Interviewer: The target is a MarR family transcriptional regulator from Eubacteriales, a family of DNA-binding proteins. What chemical problem does this site pose?

Designer: It is mostly helical and mixed in character. Greasy and aromatic side chains sit among acids, bases and amides, so a binder has to bury oily surface without stranding charges. The gains, losses and null results we discuss are all computed estimates, not measurements.

Interviewer: Here are the two chains, each numbered from its first residue. The binder is a minibinder of 85 residues.
Target sequence: MAKKIFENRLTIDFMHSAAKAKKTYERIFHDIAKAEKLTQNEVDVLLCLWNNPGYDTASDIVNYRMISKSHVCKAVDSLTERGYLSGRQEAADRRKVHLKIEPPAEKVVRRLAVVQMQFISGLFDGVTEEEQALFEKILDKMGENMEGVYKKWCSN
Starting binder sequence: MEKLQKKLFRMSKLLNELKKEIIEENGVDVDVDDFEDAVLRMIEKNSGNTVLAIFLFFFEFVLWIYALRYEAKVSKEKFKEEEEQ

Computed backbone of the complex, before any changes:
């Protein structure tokens, strides 16, 4: 089974294309990140907070961006030291810190967001609304199935 | 649009937890950020969980693309509001 999947040209081509797309995504931020002395992890943290209101803890970023906790925590500490982020502890749970983008970072984050929008717009060029709706429907089904897979593998 | 965000977050969390389980169960000495490398090493070892790992790699990429699409819509709306002021 695994050998046949690995030897399948379509599967191998997909893995190469996915890796290239992820590297391209990181590359599009290079000039801004270099000029502003930001790491890629710091770029990811800023964009995650910018675009996902309500998901503003380190744990939320770890889960949503699938970046290691150590990398997220290091990026948050660095951005906080620069005055780009601030944190507010929850009274009920002091381990839970809600992060906020501060005004000094807003101009840089807007530039990063423009570049991010251009990347995804180019990636979806020529994809019709009907194709996007079908894709969303498939994702809903896979998401429902994933909960069953999770229960089988992870809930003991 | 907010409903979609909640779905993406929930699916991403489940995927991340499942990736951690597969890495630990198969004794691959990499962290979760190196999942492509973990999948390649599992293929090389002909591990019993290789099919599942390849599926999770595919699903991670799809979720990543979809999350970026959602985020692009959020940014587009923010910039549109700024232009109208």
């Amino acid at each position: 089974m695994a050998k046949k999947i690995f030897e399948n040209r379509l599967t191998i081509d997909f893995m190469h294309s996915a890796a290239k797309a992820k590297k391209t995504y990181e590359r599009i931020f290079h000039d801004i990140a270099k000029a502003e002395k930001l790491t890629q992890n710091e770029v990811d943290v800023l964009l995650c907070l910018w675009n996902n209101p309500g998901y503003d803890t380190a744990s939320d970023i770890v889960n949503y961006r699938m970046i290691s906790k150590s990398h997220v925590c290091k990026a948050v500490d660095s951005l906080t030291e620069r005055g780009y982020l601030s944190g507010r502890q929850e009274a009920a749970d002091r381990r839970k810190v809600h992060l906020k983008i501060e005004p000094p970072a807003e101009k840089v984050v807007r530039r990063l967001a423009v570049v991010q929008m251009q990347f995804i717009s180019g990636l979806f060029d020529g994809v019709t609304e009907e194709e996007q709706a079908l894709f969303e429907k498939i994702l809903d089904k896979m998401g429902e199935n994933m909960e069953g897979v999770y229960k089988k593998w992870c809930s003991n | 649009m907010e409903k979609l965000q909640k779905k993406l977050f929930r699916m991403s969390k489940l995927l991340n937890e499942l990736k951690k389980e597969i890495i630990e169960e198969n004794g691959v000495d990499v962290d979760v950020d190196d999942f492509e490398d973990a999948v390649l090493r599992m293929i090389e070892k002909n591990s019993g969980n290789t099919v599942l790992a390849i599926f999770l790699f595919f699903f991670e990429f799809v979720l990543w693309i979809y999350a970026l699409r959602y985020e692009a819509k959020v940014s587009k709306e923010k910039f549109k509001e700024e232009e109208e002021q």

Interviewer: The first mutant carries L18Y on the binder's first helix, with F59R and E82T on its third. How does it compare with the parent sequence?

Designer: The predicted effect is negative. L18 touches the target's M146 and W153, while Y18 touches M146 and Y150. F59 lies against L139, M142 and M146, but R59 keeps only M146. T82 swaps E82's salt bridge with R110 for a hydrogen bond. One likely reason is that R59 brings charge into an oily patch, though the three substitutions aren't separated. The parent sequence stays.

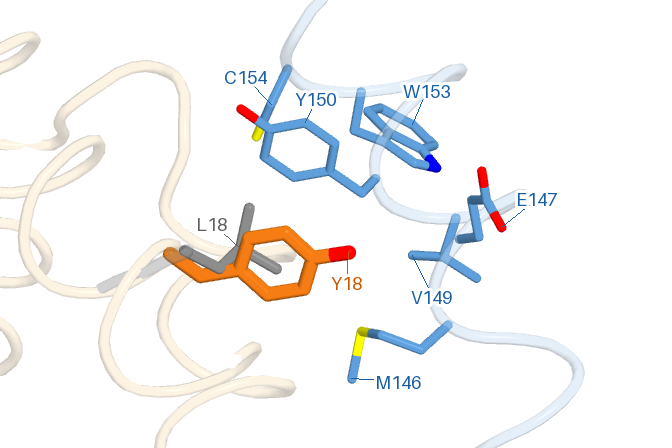
Close-up of L18Y, with the old side chain gray, the new one orange and the target's residues blue, including M146, Y150 and W153. Only one of the repeated predictions is pictured each time, with dashes for its possible hydrogen bonds; the description keeps to bonds found in a majority of the models.

Interviewer: Next come L18K on the first helix and E71A and K76R on the third. E71 looks well connected, doesn't it?

Designer: It does, yet the predicted effect is neutral. E71 has hydrogen bonds to the target's N52 and Q116 and a salt bridge with R65; A71 keeps only contact with N51. K18 gives up M146 and W153 for C154, and position 76 merely grazes M117 either way. The contacts don't explain why losing so much polar pairing costs nothing. None of this is carried forward.

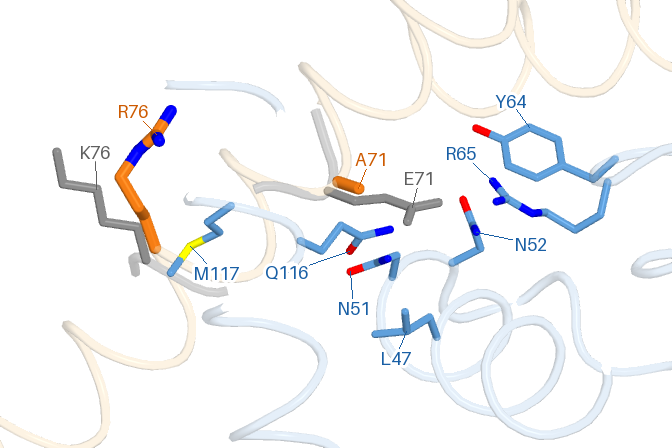
Close-up of E71A and K76R near the target's N51, N52, R65, Q116 and M117.

Interviewer: Now M11K on the first helix, with F59M and L68I on the third.

Designer: Here the predicted effect is positive. M11 rests against the target's G143, whereas K11 forms a salt bridge with D140, a pairing of opposite charges that may help. M59 keeps M142 and M146 but drops L139. I68 holds Y25, F119 and I120 and releases Q116. Nearby, the binder's unchanged R69 gains a salt bridge with E136. Credit can't be divided among the three, but all of them carry forward into the new parent sequence.

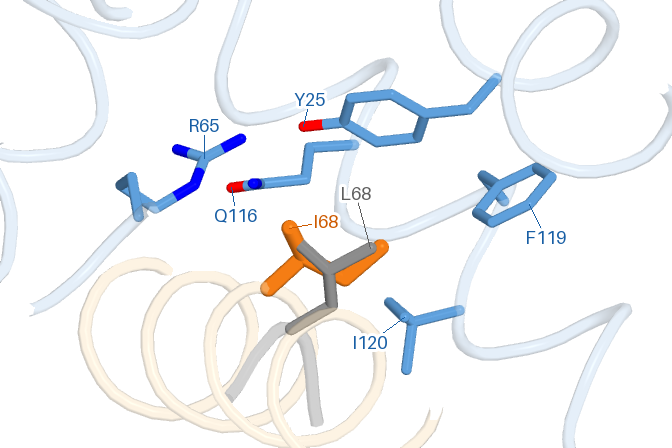
Close-up of L68I beside the target's Y25, Q116, F119 and I120.

Interviewer: On that new parent, the next mutant has F9D and L14M on the first helix and F79P near the end of the third.

Designer: The predicted effect is strongly negative. F9 lies among the target's Y55, D60, N63 and Y64; D9 reaches only the two tyrosines. M14 keeps E147 and Y150 but loses M146. F79 covers R110, A113, V114 and M117, and P79 has little more than a graze of R110. The binder's E82 also loses its salt bridge with R110. Losing two aromatic rings' worth of oily contact is a plausible cause, though no single substitution can be blamed. The parent sequence is unchanged.

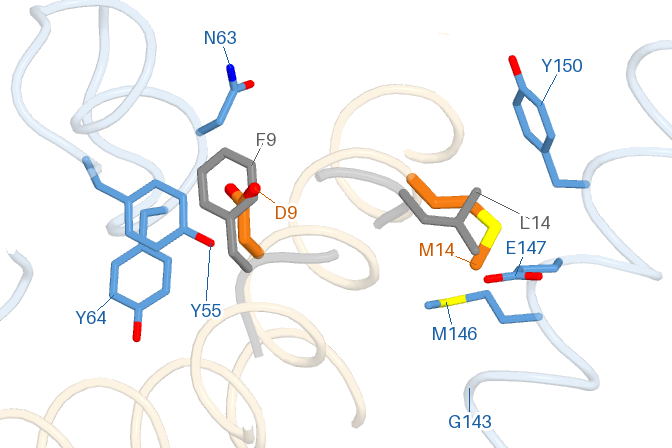
Close-up of F9D and L14M near the target's Y55, N63, Y64, M146, E147 and Y150.

Interviewer: What about Q5M on the first helix, V39T on the second and R69F on the third?

Designer: Strongly negative is the predicted effect. R69 does several jobs: it lies along the target's I120 and F124, hydrogen-bonds to Q132 and pairs with E136. F69 keeps the oily contacts and touches Q132, but an uncharged ring can't pair with an acid, which may be what hurts. M5 also loses Q5's hydrogen bond to N52, while T39 still meets M15. With three changes at once, R69F is a suspect, not a verdict, and the parent sequence stays.

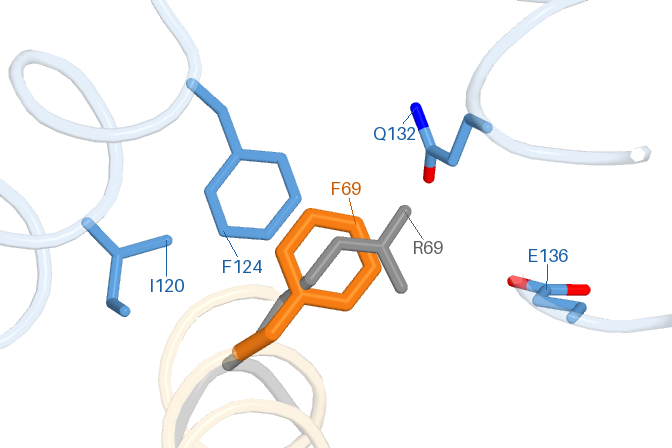
Close-up of R69F beside the target's I120, F124, Q132 and E136.

Interviewer: Then three substitutions on the first helix: K6H, L18M and E25K.

Designer: This time the predicted effect is neutral. H6 gains a hydrogen bond to the target's Y55, which K6 only grazes. M18 touches M146 and Y150 just as L18 does, and K25 stays against W153 despite its reversed charge. Similar contacts probably mean similar binding in the model. The parent sequence doesn't change.

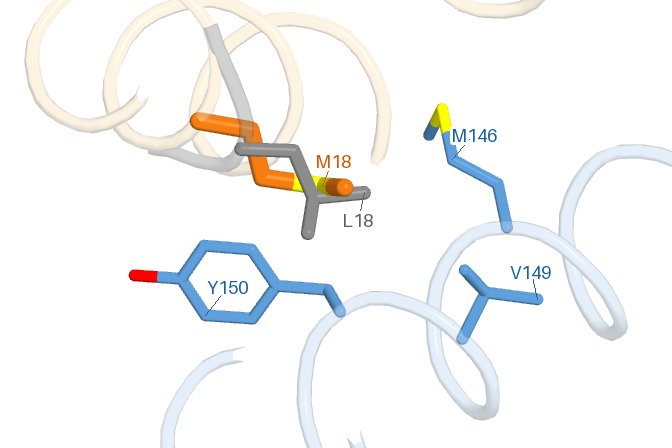
Close-up of L18M near the target's M146, V149 and Y150.

Interviewer: The following mutant combines L52Y, F58L and E60Y, all on the third helix.

Designer: The predicted effect is negative, even though contacts are added. L52 rests on the target's W153; Y52 touches V149, Y150 and C154 instead. L58 still meets F14. Y60 keeps M66 and adds both contact and a hydrogen bond with K22. Elsewhere, the binder's E25 lets go of W153 and L14 of Y150. The contacts don't settle the cause, so this is a reminder that more of them needn't mean a better prediction. The parent sequence is kept.

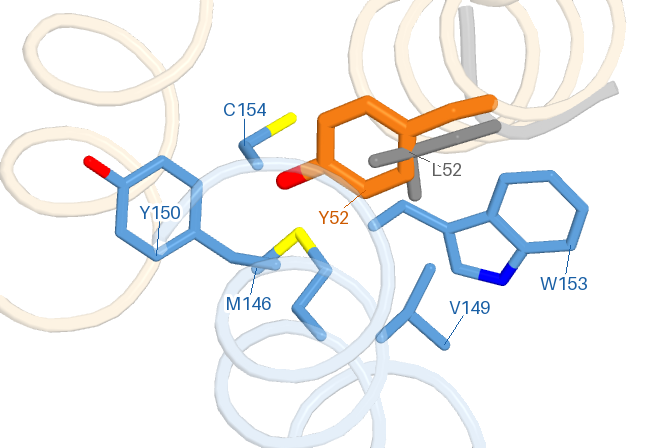
Close-up of L52Y near the target's V149, Y150, W153 and C154.

Interviewer: Next, K19Q on the first helix, with F55A and V74T on the third. F55A removes a whole ring.

Designer: Even so, the predicted effect is neutral. F55 lies against the target's M142 and M146, and A55 reaches neither. K19 only grazes M66 and Q19 touches nothing, while T74 stays against N51 as V74 does. The contacts don't say why the missing ring goes unpunished. None of the three is carried forward.

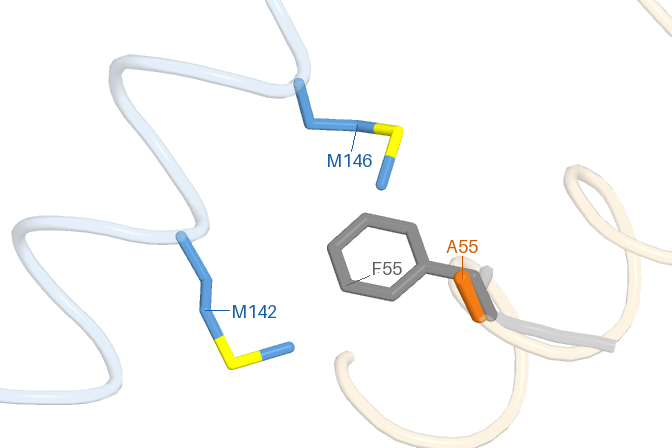
Close-up of F55A beside the target's M142 and M146.

Interviewer: Now E25L on the first helix, D33L in the loop after it, and M59L on the third helix.

Designer: For this one the predicted effect is negative. D33 hydrogen-bonds to the target's S68, whereas L33 lies against H71 without any hydrogen bond. L25 has only a trace of E25's contact with W153, and L59 touches the same M142 and M146 as M59. Losing the charged, polar D33 from a polar spot is a reasonable suspicion, but the substitutions come together. The parent sequence stands.

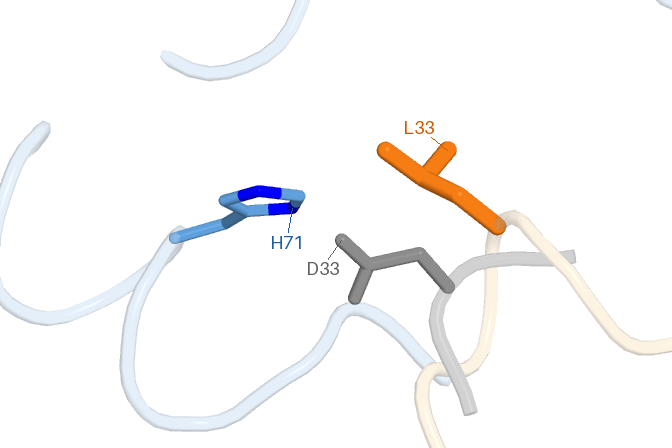
Close-up of D33L near the target's H71, with the old binder laid onto the new pose.

Interviewer: A gentler set follows: E21D and I22L on the first helix, A67V on the third.

Designer: The predicted effect is neutral. E21 touches the target's C154, while the shorter D21 just grazes Y150. Position 22 has no steady contact before or after, and V67 meets Y64 exactly as A67 does. Little changes at the interface, which fits the result. The parent sequence remains.

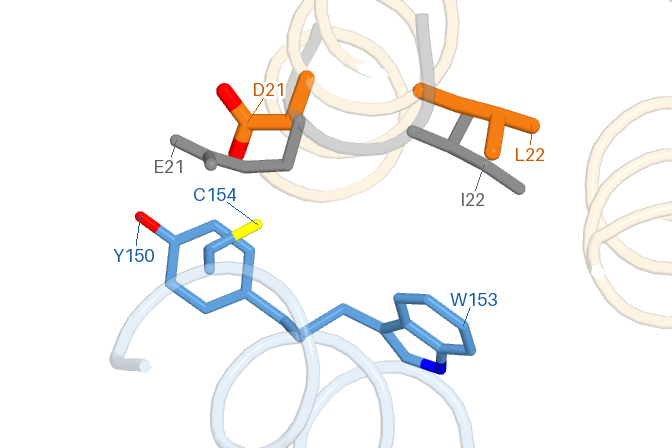
Close-up of E21D and I22L near the target's Y150, W153 and C154.

Interviewer: Then D33Q in the loop, V39I on the second helix and A72L on the third.

Designer: The predicted effect is strongly negative, although Q33 looks busy: it hydrogen-bonds to the target's N41, H71 and the backbone of S68, and touches I67. I39 still meets M15, and L72 still meets M117 and I120. Around position 72, however, the binder's I68 loses F119 and S75 loses its backbone hydrogen bond to N51. The larger L72 may be crowding its neighbors, but D33Q could matter too. The parent sequence is retained.

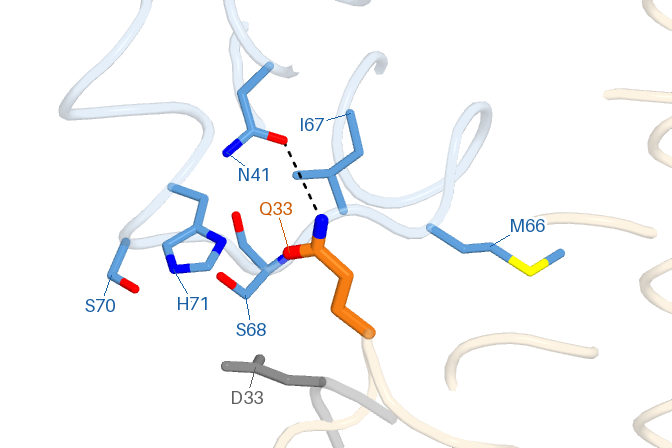
Close-up of D33Q near the target's N41, I67, S68 and H71.

Interviewer: Next are E36G on the second helix and V62L and V74A on the third.

Designer: The predicted effect is positive. E36 lies against the target's M15, and G36 only brushes it. L62 keeps L139 but drops F135, and A74 stays with N51. Meanwhile the binder's L4 gains contact with E136 and D140, and Q5 with Y64. Taking a charge away from oily M15 may help, but nothing isolates E36G from the other two. All three substitutions join K11, M59 and I68 in the new parent sequence.

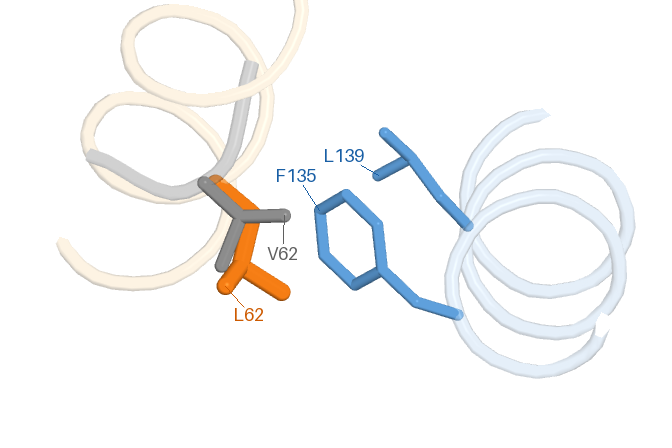
Close-up of V62L beside the target's F135 and L139.

Interviewer: Against that parent, the next mutant has L14S and E21D on the first helix and A67I on the third.

Designer: It comes out with a negative predicted effect. L14 touches the target's M146 and E147; S14 touches nothing steadily. D21 keeps both the hydrogen bond and the contact with Y150, and I67 still meets Y64. Small, polar serine probably gives up oily contact. E21D also appears in an earlier neutral mutant, which shifts suspicion toward L14S, though A67I isn't cleared. The parent sequence stays.

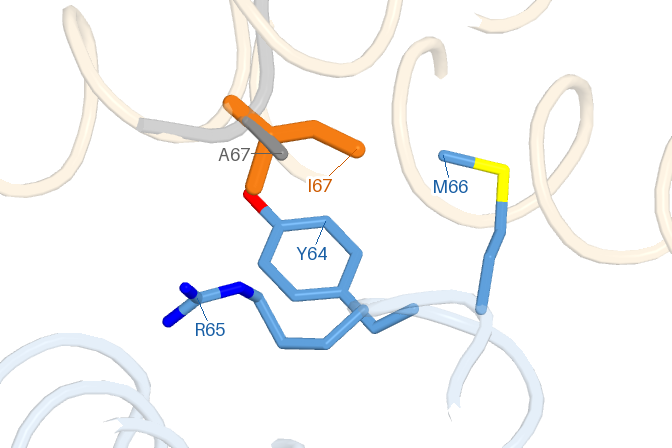
Close-up of A67I near the target's Y64, R65 and M66.

Interviewer: What do L18Q and I22L on the first helix, with A38V on the second, do?

Designer: Nothing much: the predicted effect is neutral. Q18 touches the target's Y150 as L18 does, L22 grazes it as I22 does, and position 38 has no steady contact either way. Position 18 seems to sit where an oily side chain isn't essential. No substitution is carried forward.

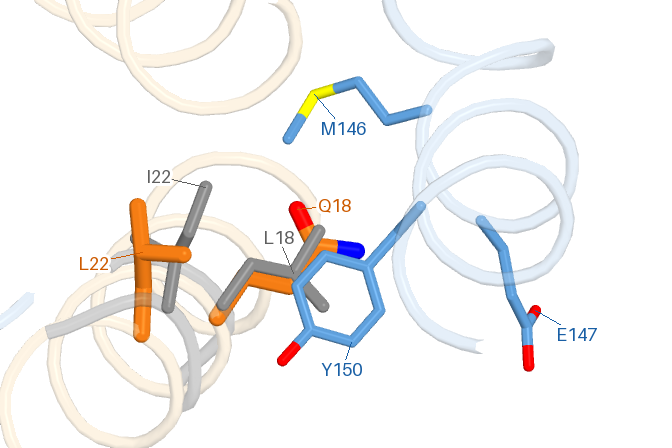
Close-up of L18Q and I22L near the target's M146, E147 and Y150.

Interviewer: Now S12Y and E25Q on the first helix, and F61V on the third.

Designer: The predicted effect is strongly negative. F61 fills a space lined by the target's F14, A18 and A21, and the smaller V61 no longer reaches A21. Y12 gains firmer contact with Y64 and M66, while Q25 loses a faint touch on Y150. The binder's L4 and Q5 also lose their contacts with E136, D140 and Y64. Lost bulk at position 61 is one likely factor, but Y12 may contribute. The parent sequence holds.

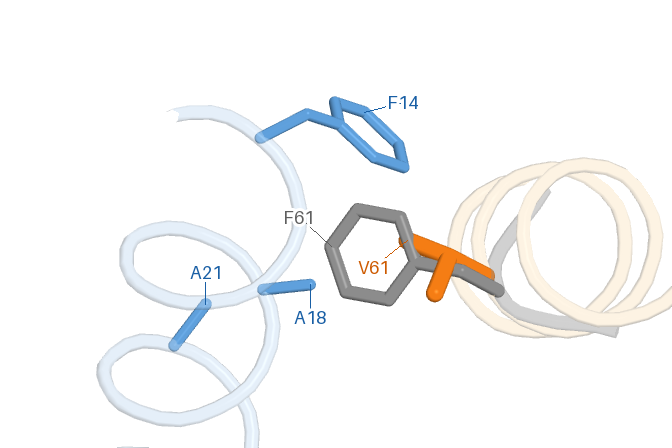
Close-up of F61V beside the target's F14, A18 and A21.

Interviewer: The next mutant changes three neighbors on the third helix: I68Y, R69H and S75W.

Designer: Again the predicted effect is strongly negative. Y68 gains a hydrogen bond to the target's R65 but loses F119. H69 keeps the hydrogen bond to Q132 and contact with F124, yet loses I120 and the salt bridge with E136. W75 gives up S75's hydrogen bonds to N51 and spreads over W50, A113 and M117. Larger side chains at 68 and 75 may fit poorly, but the effects can't be separated. The parent sequence survives.

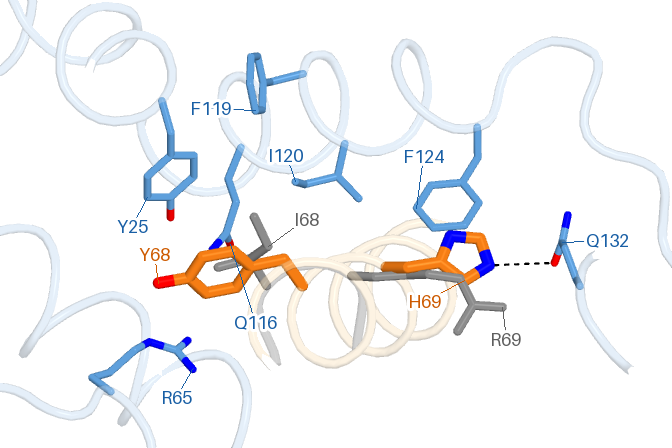
Close-up of I68Y and R69H near the target's Y25, R65, F119, I120, F124 and Q132.

Interviewer: The last mutant has F9A on the first helix, with I68W and R69L on the third.

Designer: Its predicted effect is strongly negative. A9 still meets the target's Y55 and Y64 but loses D60 and N63. W68 keeps Y25, F119 and I120 and adds L123. L69 holds only F124, without the hydrogen bond to Q132 or the salt bridge with E136. Leucine's lack of charge and polarity is a plausible part of the problem, alongside the ring lost at position 9. Nothing carries forward.

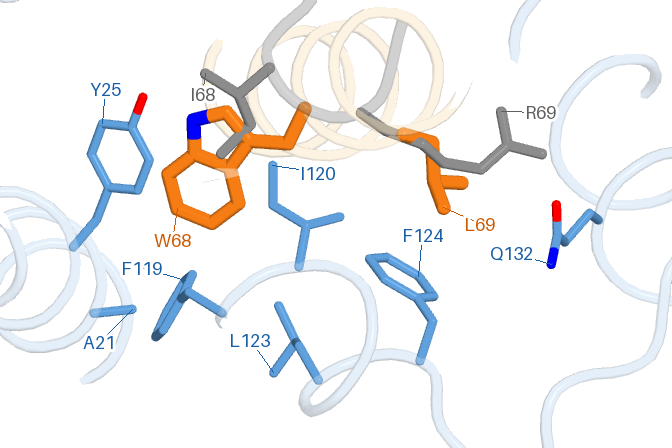
Close-up of I68W and R69L near the target's Y25, F119, I120, L123, F124 and Q132.

Interviewer: So which sequence ends up as the overall best?

Designer: The parent from the E36G, V62L and V74A mutant, which also carries M11K, F59M and L68I. It is predicted to be better than the starting design.
Final binder sequence: MEKLQKKLFRKSKLLNELKKEIIEENGVDVDVDDFGDAVLRMIEKNSGNTVLAIFLFFMEFLLWIYAIRYEAKASKEKFKEEEEQ

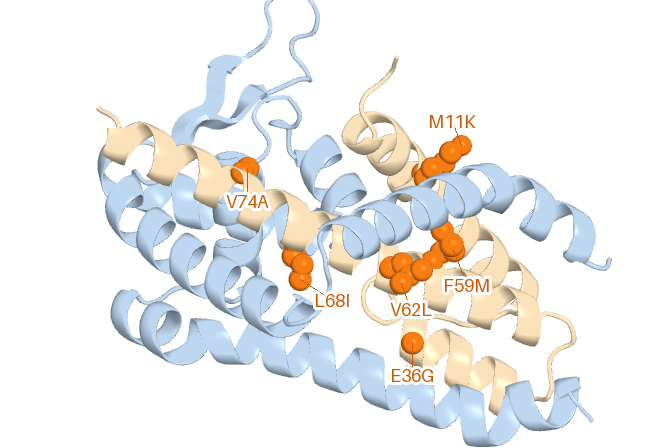
The whole final complex, with the target pale blue, the binder pale orange and the side chains that differ from the start shown as orange spheres.

Interviewer: What does this target want from a binder?

Designer: The predictions favor an oily third helix with a few well-placed polar groups. Position 61 wants a large aromatic side chain against the target's F14, A18 and A21, and F79 does a similar job near R110 and V114. At position 68, isoleucine suits Y25, F119 and I120, while tyrosine and tryptophan appear only in strongly negative mutants. R69 is worth keeping for Q132 and E136: phenylalanine, histidine and leucine there all coincide with strong predicted losses, though never alone.

On the first helix, keep F9 near Y55 and Y64 and an oily L14 near M146, and consider a lysine at 11 to face D140. D33 in the loop also looks worth keeping. Avoid adding bulk at 72 and 75, or charge at 59. There is freedom at position 18, where lysine, methionine and glutamine all sit in neutral mutants. F55A and E71A are tolerated in theirs too, so a contact on the model isn't proof of its importance. Since every mutant combines three substitutions, these are leads to test one at a time.